Designing a Minibinder for Dihydroneopterin Aldolase

The target is dihydroneopterin aldolase from Hydrogenophilaceae.

Target sequence: MYEVFIDEMEVVVPVGLCPHERLAPQRLLVSVRARGALPIRPHDLSACIDYSLAVDRVSAWQSAPHVDLLETLATELVDHLFRHDPKIDWVEVTLAKPDFYPNARAVGVRIAHSRDSYAARTAL

Starting binder: HNFKKRALRLPDKRYKVKRRIRRAIDQGADKDPELRKQLDAALAEFAEVQKQMEEVAEEYEAAEAAQ

The predicted pose of the binder on its target:
């Protein structure tokens, strides 16, 4: 089992419920951790988890319509990763607003799913 | 018109002030009176920028409701 990751990727995203958040996009720090089986054949690129799926999807948020909740974006990203890379068995997504409060480094949401827990959630 | 330009620039101003707050804390404002003074000034500026962001949003909503 190994992990691929993105640490605090900075994007500017129209997100949040506050009236001032609806008028202007804000900085968001996105972290992703994705786990799967380490490839038996290390030269086989198709056996490796593709972190570019997350980078590309997160980047697209910058030109997307406003979203009220970080939970919505986080859930959508988890769904995107599980649907497009069957090698992923576990995902953690962190979405943080680093500028929202003066005396906190950031506030935000963190969600995690195994493929089994994700499958159970979407079956309901 | 003027609301939109202000609304778009205020988050960047908040970010710059937040960096000043973070820097003062990391450099030891709890142990250096000059850094503490800088921290207090930056905290006051953060509160003012946040107040301006909230005011612009209220003004915009009021103008939309009157249209």
């Amino acid at each position: 089992m190994y992990e691929v990751f993105i640490d605090e990727m900075e994007v500017v995203v129209p997100v949040g419920l506050c009236p001032h958040e609806r008028l202007a996009p804000q900085r968001l720090l996105v972290s992703v951790r994705a786990r799967g089986a380490l490839p038996i054949r290390p030269h086989d690129l198709s056996a490796c988890i593709d972190y570019s799926l997350a980078v590309d999807r997160v980047s697209a948020w910058q030109s997307a319509p406003h979203v009220d909740l970080l939970e919505t974006l986080a859930t959508e990203l988890v769904d995107h990763l599980f649907r497009h890379d069957p090698k992923i068995d576990w995902v953690e997504v962190t979405l943080a607003k680093p500028d929202f409060y003066p005396n906190a480094r950031a506030v935000g949401v963190r969600i995690a799913h195994s493929r089994d827990s994700y499958a159970a959630r979407t079956a309901l | 018109h003027n609301f939109k330009k202000r609304a778009l620039r205020l988050p960047d101003k908040r970010y710059k002030v937040k960096r000043r707050i973070r820097r003062a804390i990391d450099q030891g404002a709890d142990k250096d009176p000059e850094l503490r003074k800088q921290l207090d000034a930056a905290l006051a500026e953060f509160a003012e920028v946040q107040k301006q962001m909230e005011e612009v949003a209220e003004e915009y909503e009021a103008a939309e409701a009157a249209q």

Every structure and outcome here is computed by a predictive model, and no binding has been measured.

1. What does M53N do in the binder's second helix, where Met53 rests against the target's His20? The design underperforms the starting binder in silico, so that binder remains the parent, the best design so far. Asn53 still meets His20, but the binder's Gln50 and Ala57 lose hold of it. A short, polar side chain probably supports the ring less well than methionine.

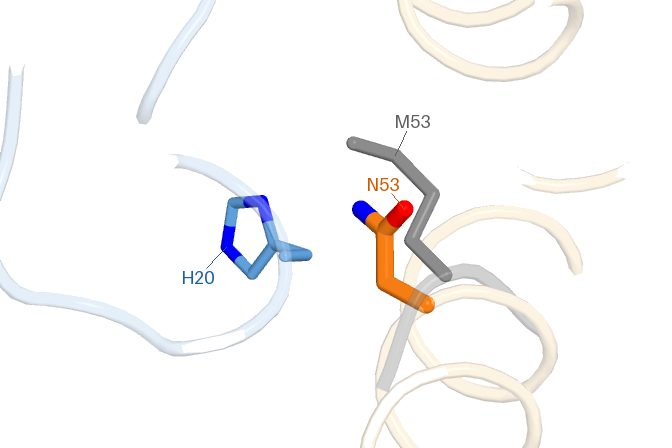
M53N beside the target's His20, with the old side chain gray, the new one orange and target residues blue. Throughout, dashed lines are the polar contacts of just the one model drawn; the description keeps to bonds found in a majority of the models.

2. In the first helix, Asp26 forms a salt bridge with the target's Arg105. What follows from D26A? The mutation is predicted to diminish binding and is dropped. Alanine makes no lasting contact, and the binder's Arg22 also leaves Arg105. The aspartate may be what lets those like-charged arginines sit together.

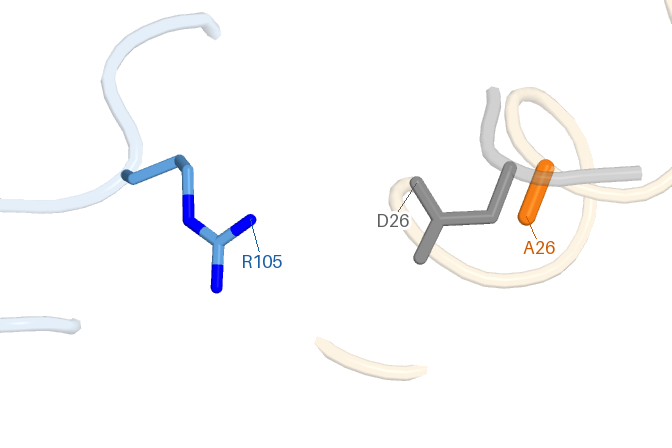
D26A and the target's Arg105.

3. How does L43F fare, given that Leu43 in the second helix lies against the target's Pro102? The prediction is about level, and leucine stays. Phenylalanine reaches the target's Asn103 as well as Pro102, so there seems to be room for a ring but little reward for it.

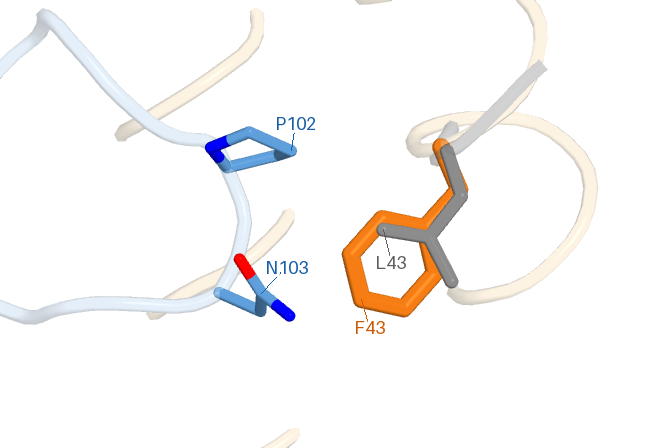
L43F with the target's Pro102 and Asn103.

4. Ile25, in the first helix, has no steady contact with the target. What happens with I25K? This design comes out far ahead in the prediction and becomes the parent. Lys25 hydrogen-bonds to the target's Asn103, while the binder's Leu43 eases away from Pro102. The long, amine-tipped side chain likely gains by reaching a polar loop residue that isoleucine cannot bond with.

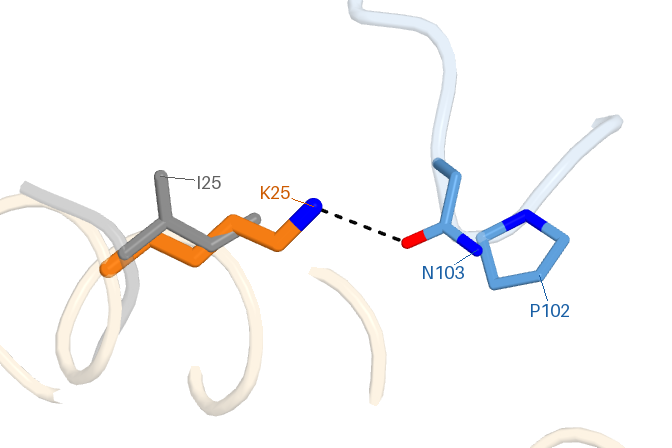
I25K near the target's Pro102 and Asn103.

5. Does F3Y matter near the start of the first helix, where Phe3 makes no regular target contact? Predicted binding hardly moves, and the parent stands. Tyrosine finds no partner on the target either, so its hydroxyl appears to add nothing.

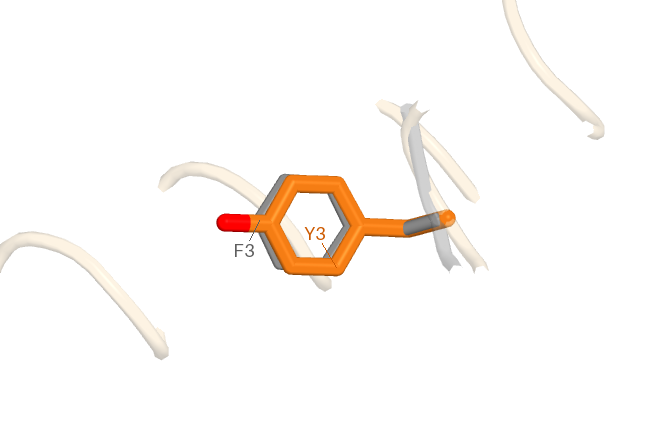
F3Y, with no target residue near enough to draw.

6. Leu43 now only grazes the target's Pro102 and Asn103, so what does L43M bring? The design ties with the parent in silico and is set aside. Methionine settles against both residues, but as with phenylalanine, fuller contact here seems to count for little.

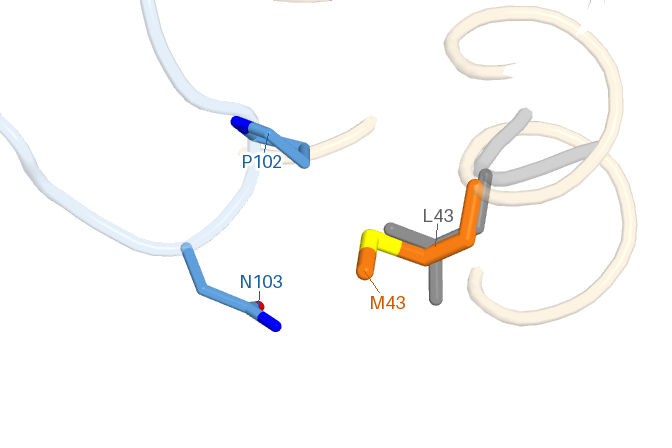
L43M alongside the target's Pro102 and Asn103.

7. What about V56T in the second helix, where Val56 just brushes the target's Leu23? The complex is predicted to be about as stable as before, and valine is kept. Threonine has a similar shape and makes the same glancing contact, probably too faint for its polarity to matter.

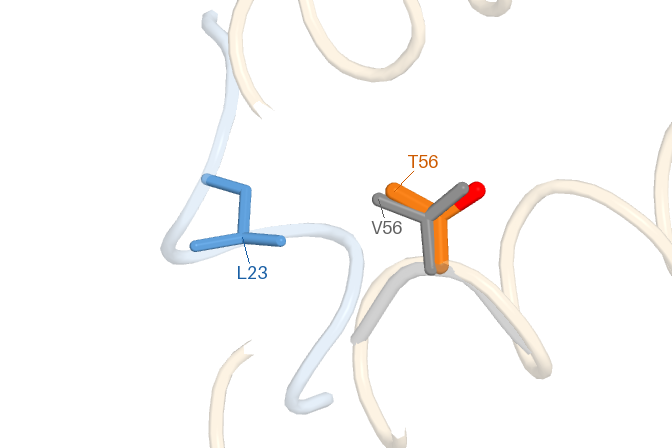
V56T next to the target's Leu23.

8. Arg14 in the first helix lies along the target's Asp99 and hydrogen-bonds to its backbone. What is the effect of R14I? It is predicted to destabilize the complex severely and is discarded. Isoleucine scarcely reaches Asp99, and the bond from the binder's Gln50 to the target's His20 disappears too. Arginine's reach and hydrogen-bond donors likely anchor this loop, helped by its positive charge near an aspartate.

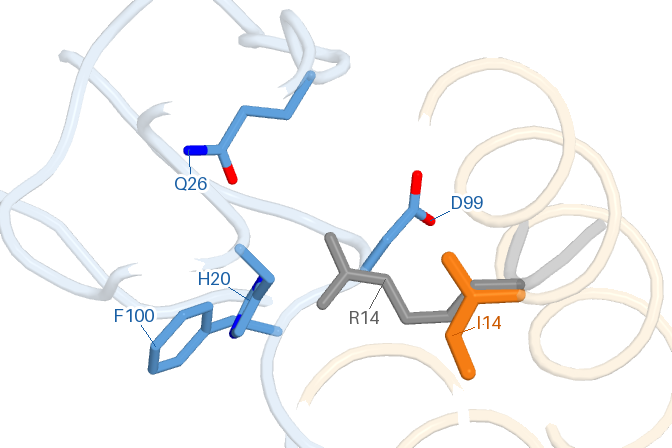
R14I among the target's His20, Gln26, Asp99 and Phe100.

9. Where does A57S lead, when Ala57 in the second helix nestles against the target's Pro19 and His20? It leaves the prediction much the same and is not adopted. Serine keeps only the Pro19 contact, and the binder's Gln50 loses its bond to His20. Neither lost contact seems essential.

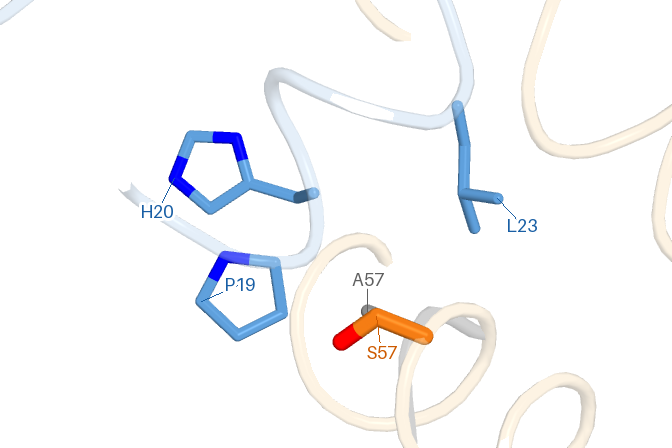
A57S with the target's Pro19, His20 and Leu23.

10. The ring of Phe46, in the second helix, sits against the target's Tyr101 and Pro102. How does F46Y compare? It performs on a par with the parent in silico, so phenylalanine remains. Tyrosine keeps those contacts and adds hydrogen bonds to the target's backbone at Asp99, Phe100 and Tyr101. These may only repay the cost of taking the hydroxyl away from water.

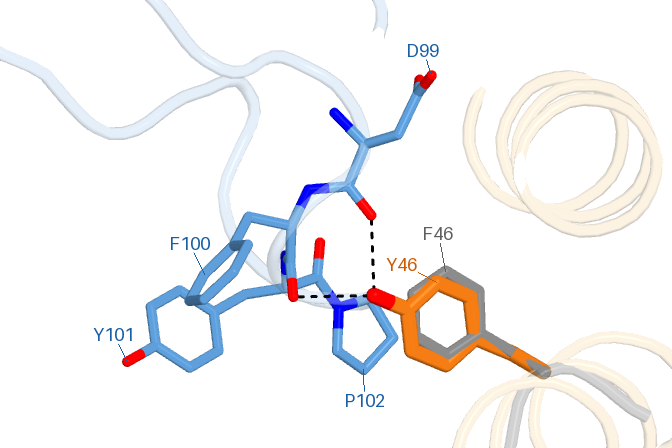
F46Y beside the target's Asp99, Phe100, Tyr101 and Pro102.

11. What comes of K18T, where Lys18 in the first helix touches the target's Pro102 and hydrogen-bonds to the backbone of Pro98, Tyr101 and Ala104? The design falls behind in the prediction, and lysine is retained. Threonine contacts only Asp99, while the binder's Arg22 takes up backbone bonds to Pro98, Pro102 and Ala104. That apparently falls short of replacing a lysine amine seated among the loop's carbonyl oxygens.

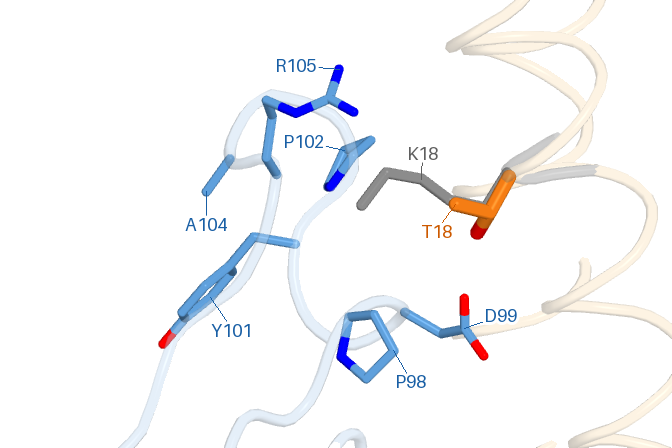
K18T with the target's Pro98, Asp99, Tyr101, Pro102, Ala104 and Arg105.

12. Gln50, in the second helix, hydrogen-bonds to the target's His20. What does Q50D change? The mutation is predicted to diminish binding sharply and goes no further. The model cannot place this binder reliably, so there are no new contacts to interpret. Since A57S loses the same bond without harm, the likelier trouble is aspartate itself, perhaps its negative charge at the interface.

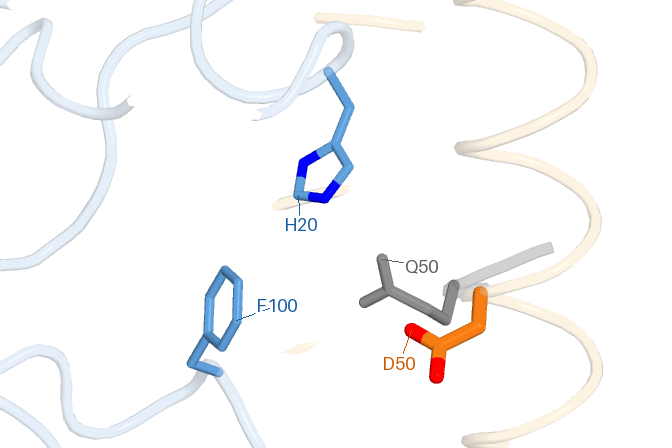
Q50D near the target's His20 and Phe100.

13. How does the first helix take P11Y, given that Pro11 touches the target's Ala24? The design outperforms the parent in silico and replaces it, carrying I25K along. Tyr11 hydrogen-bonds to both the side chain and backbone of the target's His20, and lies against His20, Ala24, Pro25 and Gln26. The binder's Leu8 gains contact with Pro25, while Gln50 gives up its His20 bond. The ring probably covers surface that proline leaves open, and removing a proline may also steady the helix.

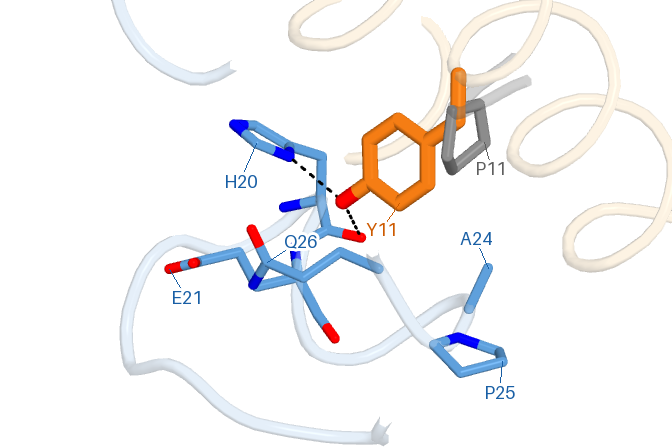
P11Y among the target's His20, Glu21, Ala24, Pro25 and Gln26.

14. Met53 rests against the target's His20 in this parent too, so how does M53K turn out? It comes out far behind in the prediction and is abandoned. No dependable bound arrangement emerges. Lysine is long like methionine, so taken with M53N, this suggests that the position needs nonpolar character and that length is not enough.

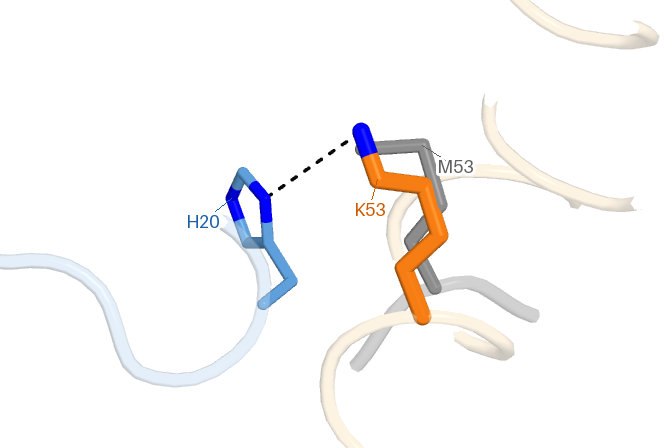
M53K and the target's His20.

15. Late in the second helix, Glu61 now only skims the target's Pro19. Does the charge reversal E61K register? Predicted binding is essentially unchanged, and glutamate stays. Lysine leans more fully on Pro19, but the sign of the charge seems unimportant beside this uncharged residue.

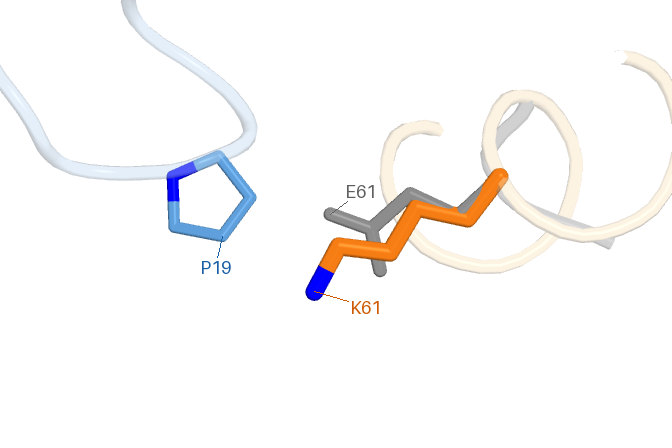
E61K next to the target's Pro19.

16. What is the result of L8I in the first helix, where Leu8 covers the target's Ala24 and Pro25? The design draws level with the parent in silico and is not kept. Isoleucine manages only a light touch on Ala24, which suggests that close packing here is dispensable.

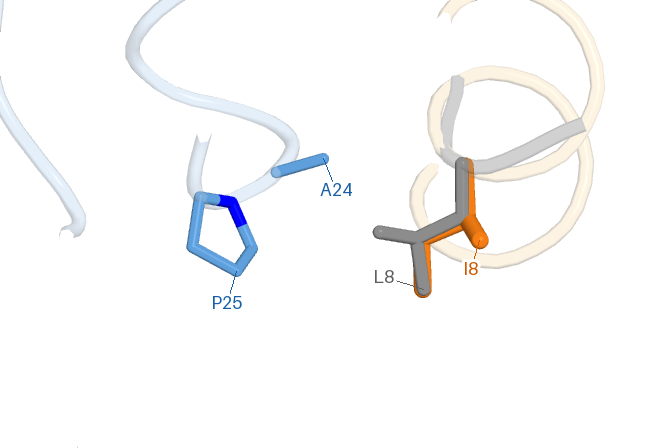
L8I with the target's Ala24 and Pro25.

17. Phe3 now makes a faint contact with the target's Leu23. What does F3V do? It is predicted to destabilize the complex, so phenylalanine is kept. Val3 and the binder's Val56 both close on Leu23, but Tyr11 loses its packing against His20, and Asp26 its salt bridge to Arg105. With tyrosine tolerated here, a large ring may help hold the binder in position, though the contacts do not show how.

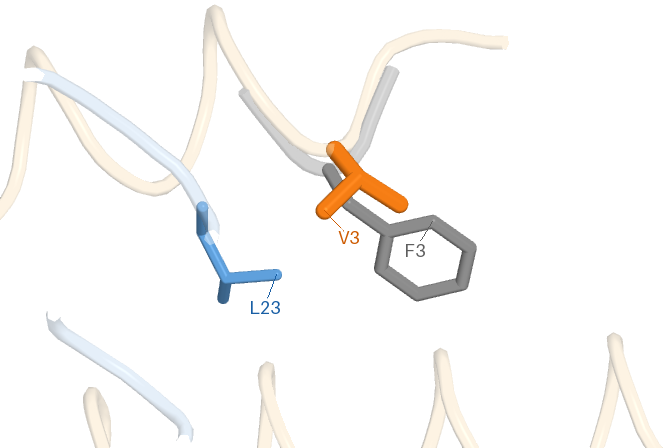
F3V beside the target's Leu23.

18. Is anything altered by E54R, at a second-helix glutamate with no lasting target contact? The prediction shows no real difference, and the parent is unchanged. Arginine also fails to engage the target, probably leaving either charge exposed to water.

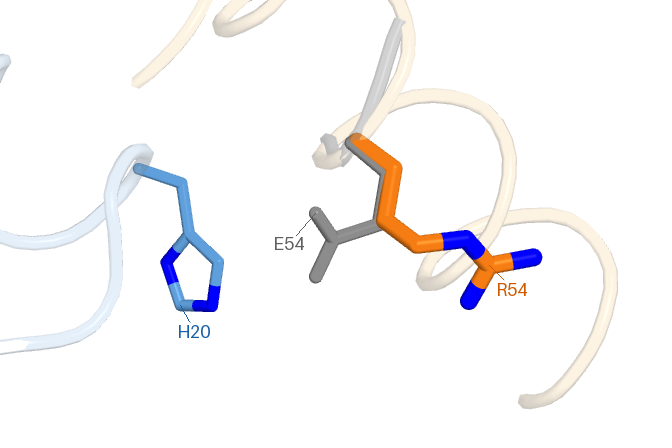
E54R in the vicinity of the target's His20.

19. Tyr60 in the second helix lies against the target's Leu23. How does Y60A perform? It roughly matches the parent in silico and is not carried forward. Alanine still contacts Leu23, so the aromatic ring appears to contribute little.

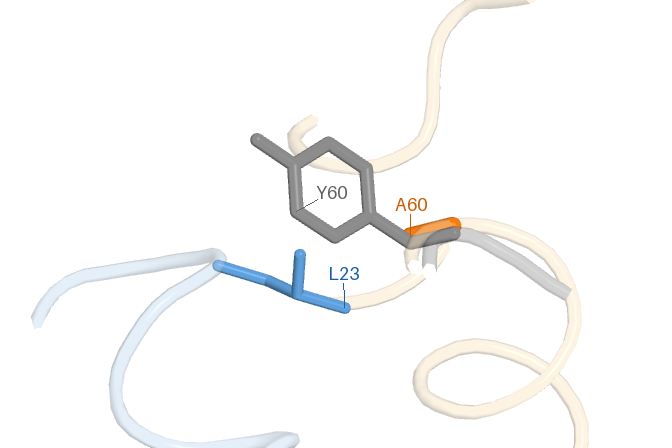
Y60A and the target's Leu23.

The best design overall is the one from step 13, which combines I25K and P11Y. It comes out far ahead of the starting binder in the prediction, and its interface is modelled with confidence.

Final binder: HNFKKRALRLYDKRYKVKRRIRRAKDQGADKDPELRKQLDAALAEFAEVQKQMEEVAEEYEAAEAAQ

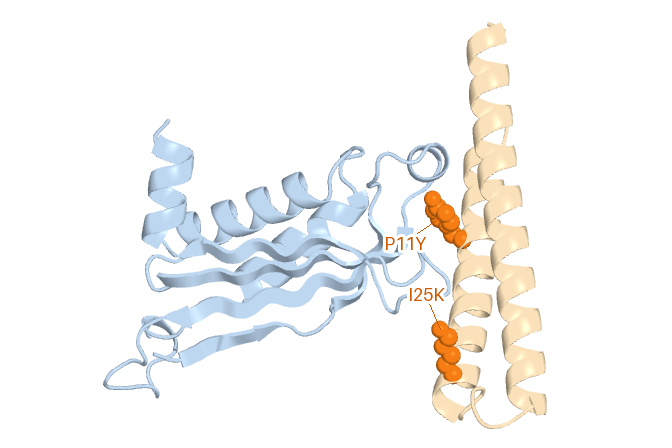
The final complex, with the target pale blue, the binder pale orange and the side chains that differ from the start as orange spheres.

What does this target want from a binder? Along its loop from Pro98 to Arg105, the predictions favor long, positively charged hydrogen-bond donors on the binder's first helix: Arg14 for the Asp99 backbone, Lys18 for the backbone of Pro98, Tyr101 and Ala104, and Lys25 for Asn103. They also favor an acidic residue, Asp26, opposite Arg105. At the target's stretch from His20 to Gln26, they favor the binder's Tyr11, a broad ring that can also hydrogen-bond, together with nonpolar Met53 against His20.

The predictions weigh against short replacements at binder positions 14 and 18, loss of the acid at 26, aspartate at 50, polar or charged residues at 53, and shrinking the ring at 3 to valine. Position 46 accepts phenylalanine or tyrosine against the target's Tyr101 and Pro102, and positions 8, 43, 54, 56, 57, 60 and 61 tolerate the substitutions tried. Added contacts alone, as at 43 and 46, do not ensure stronger predicted binding.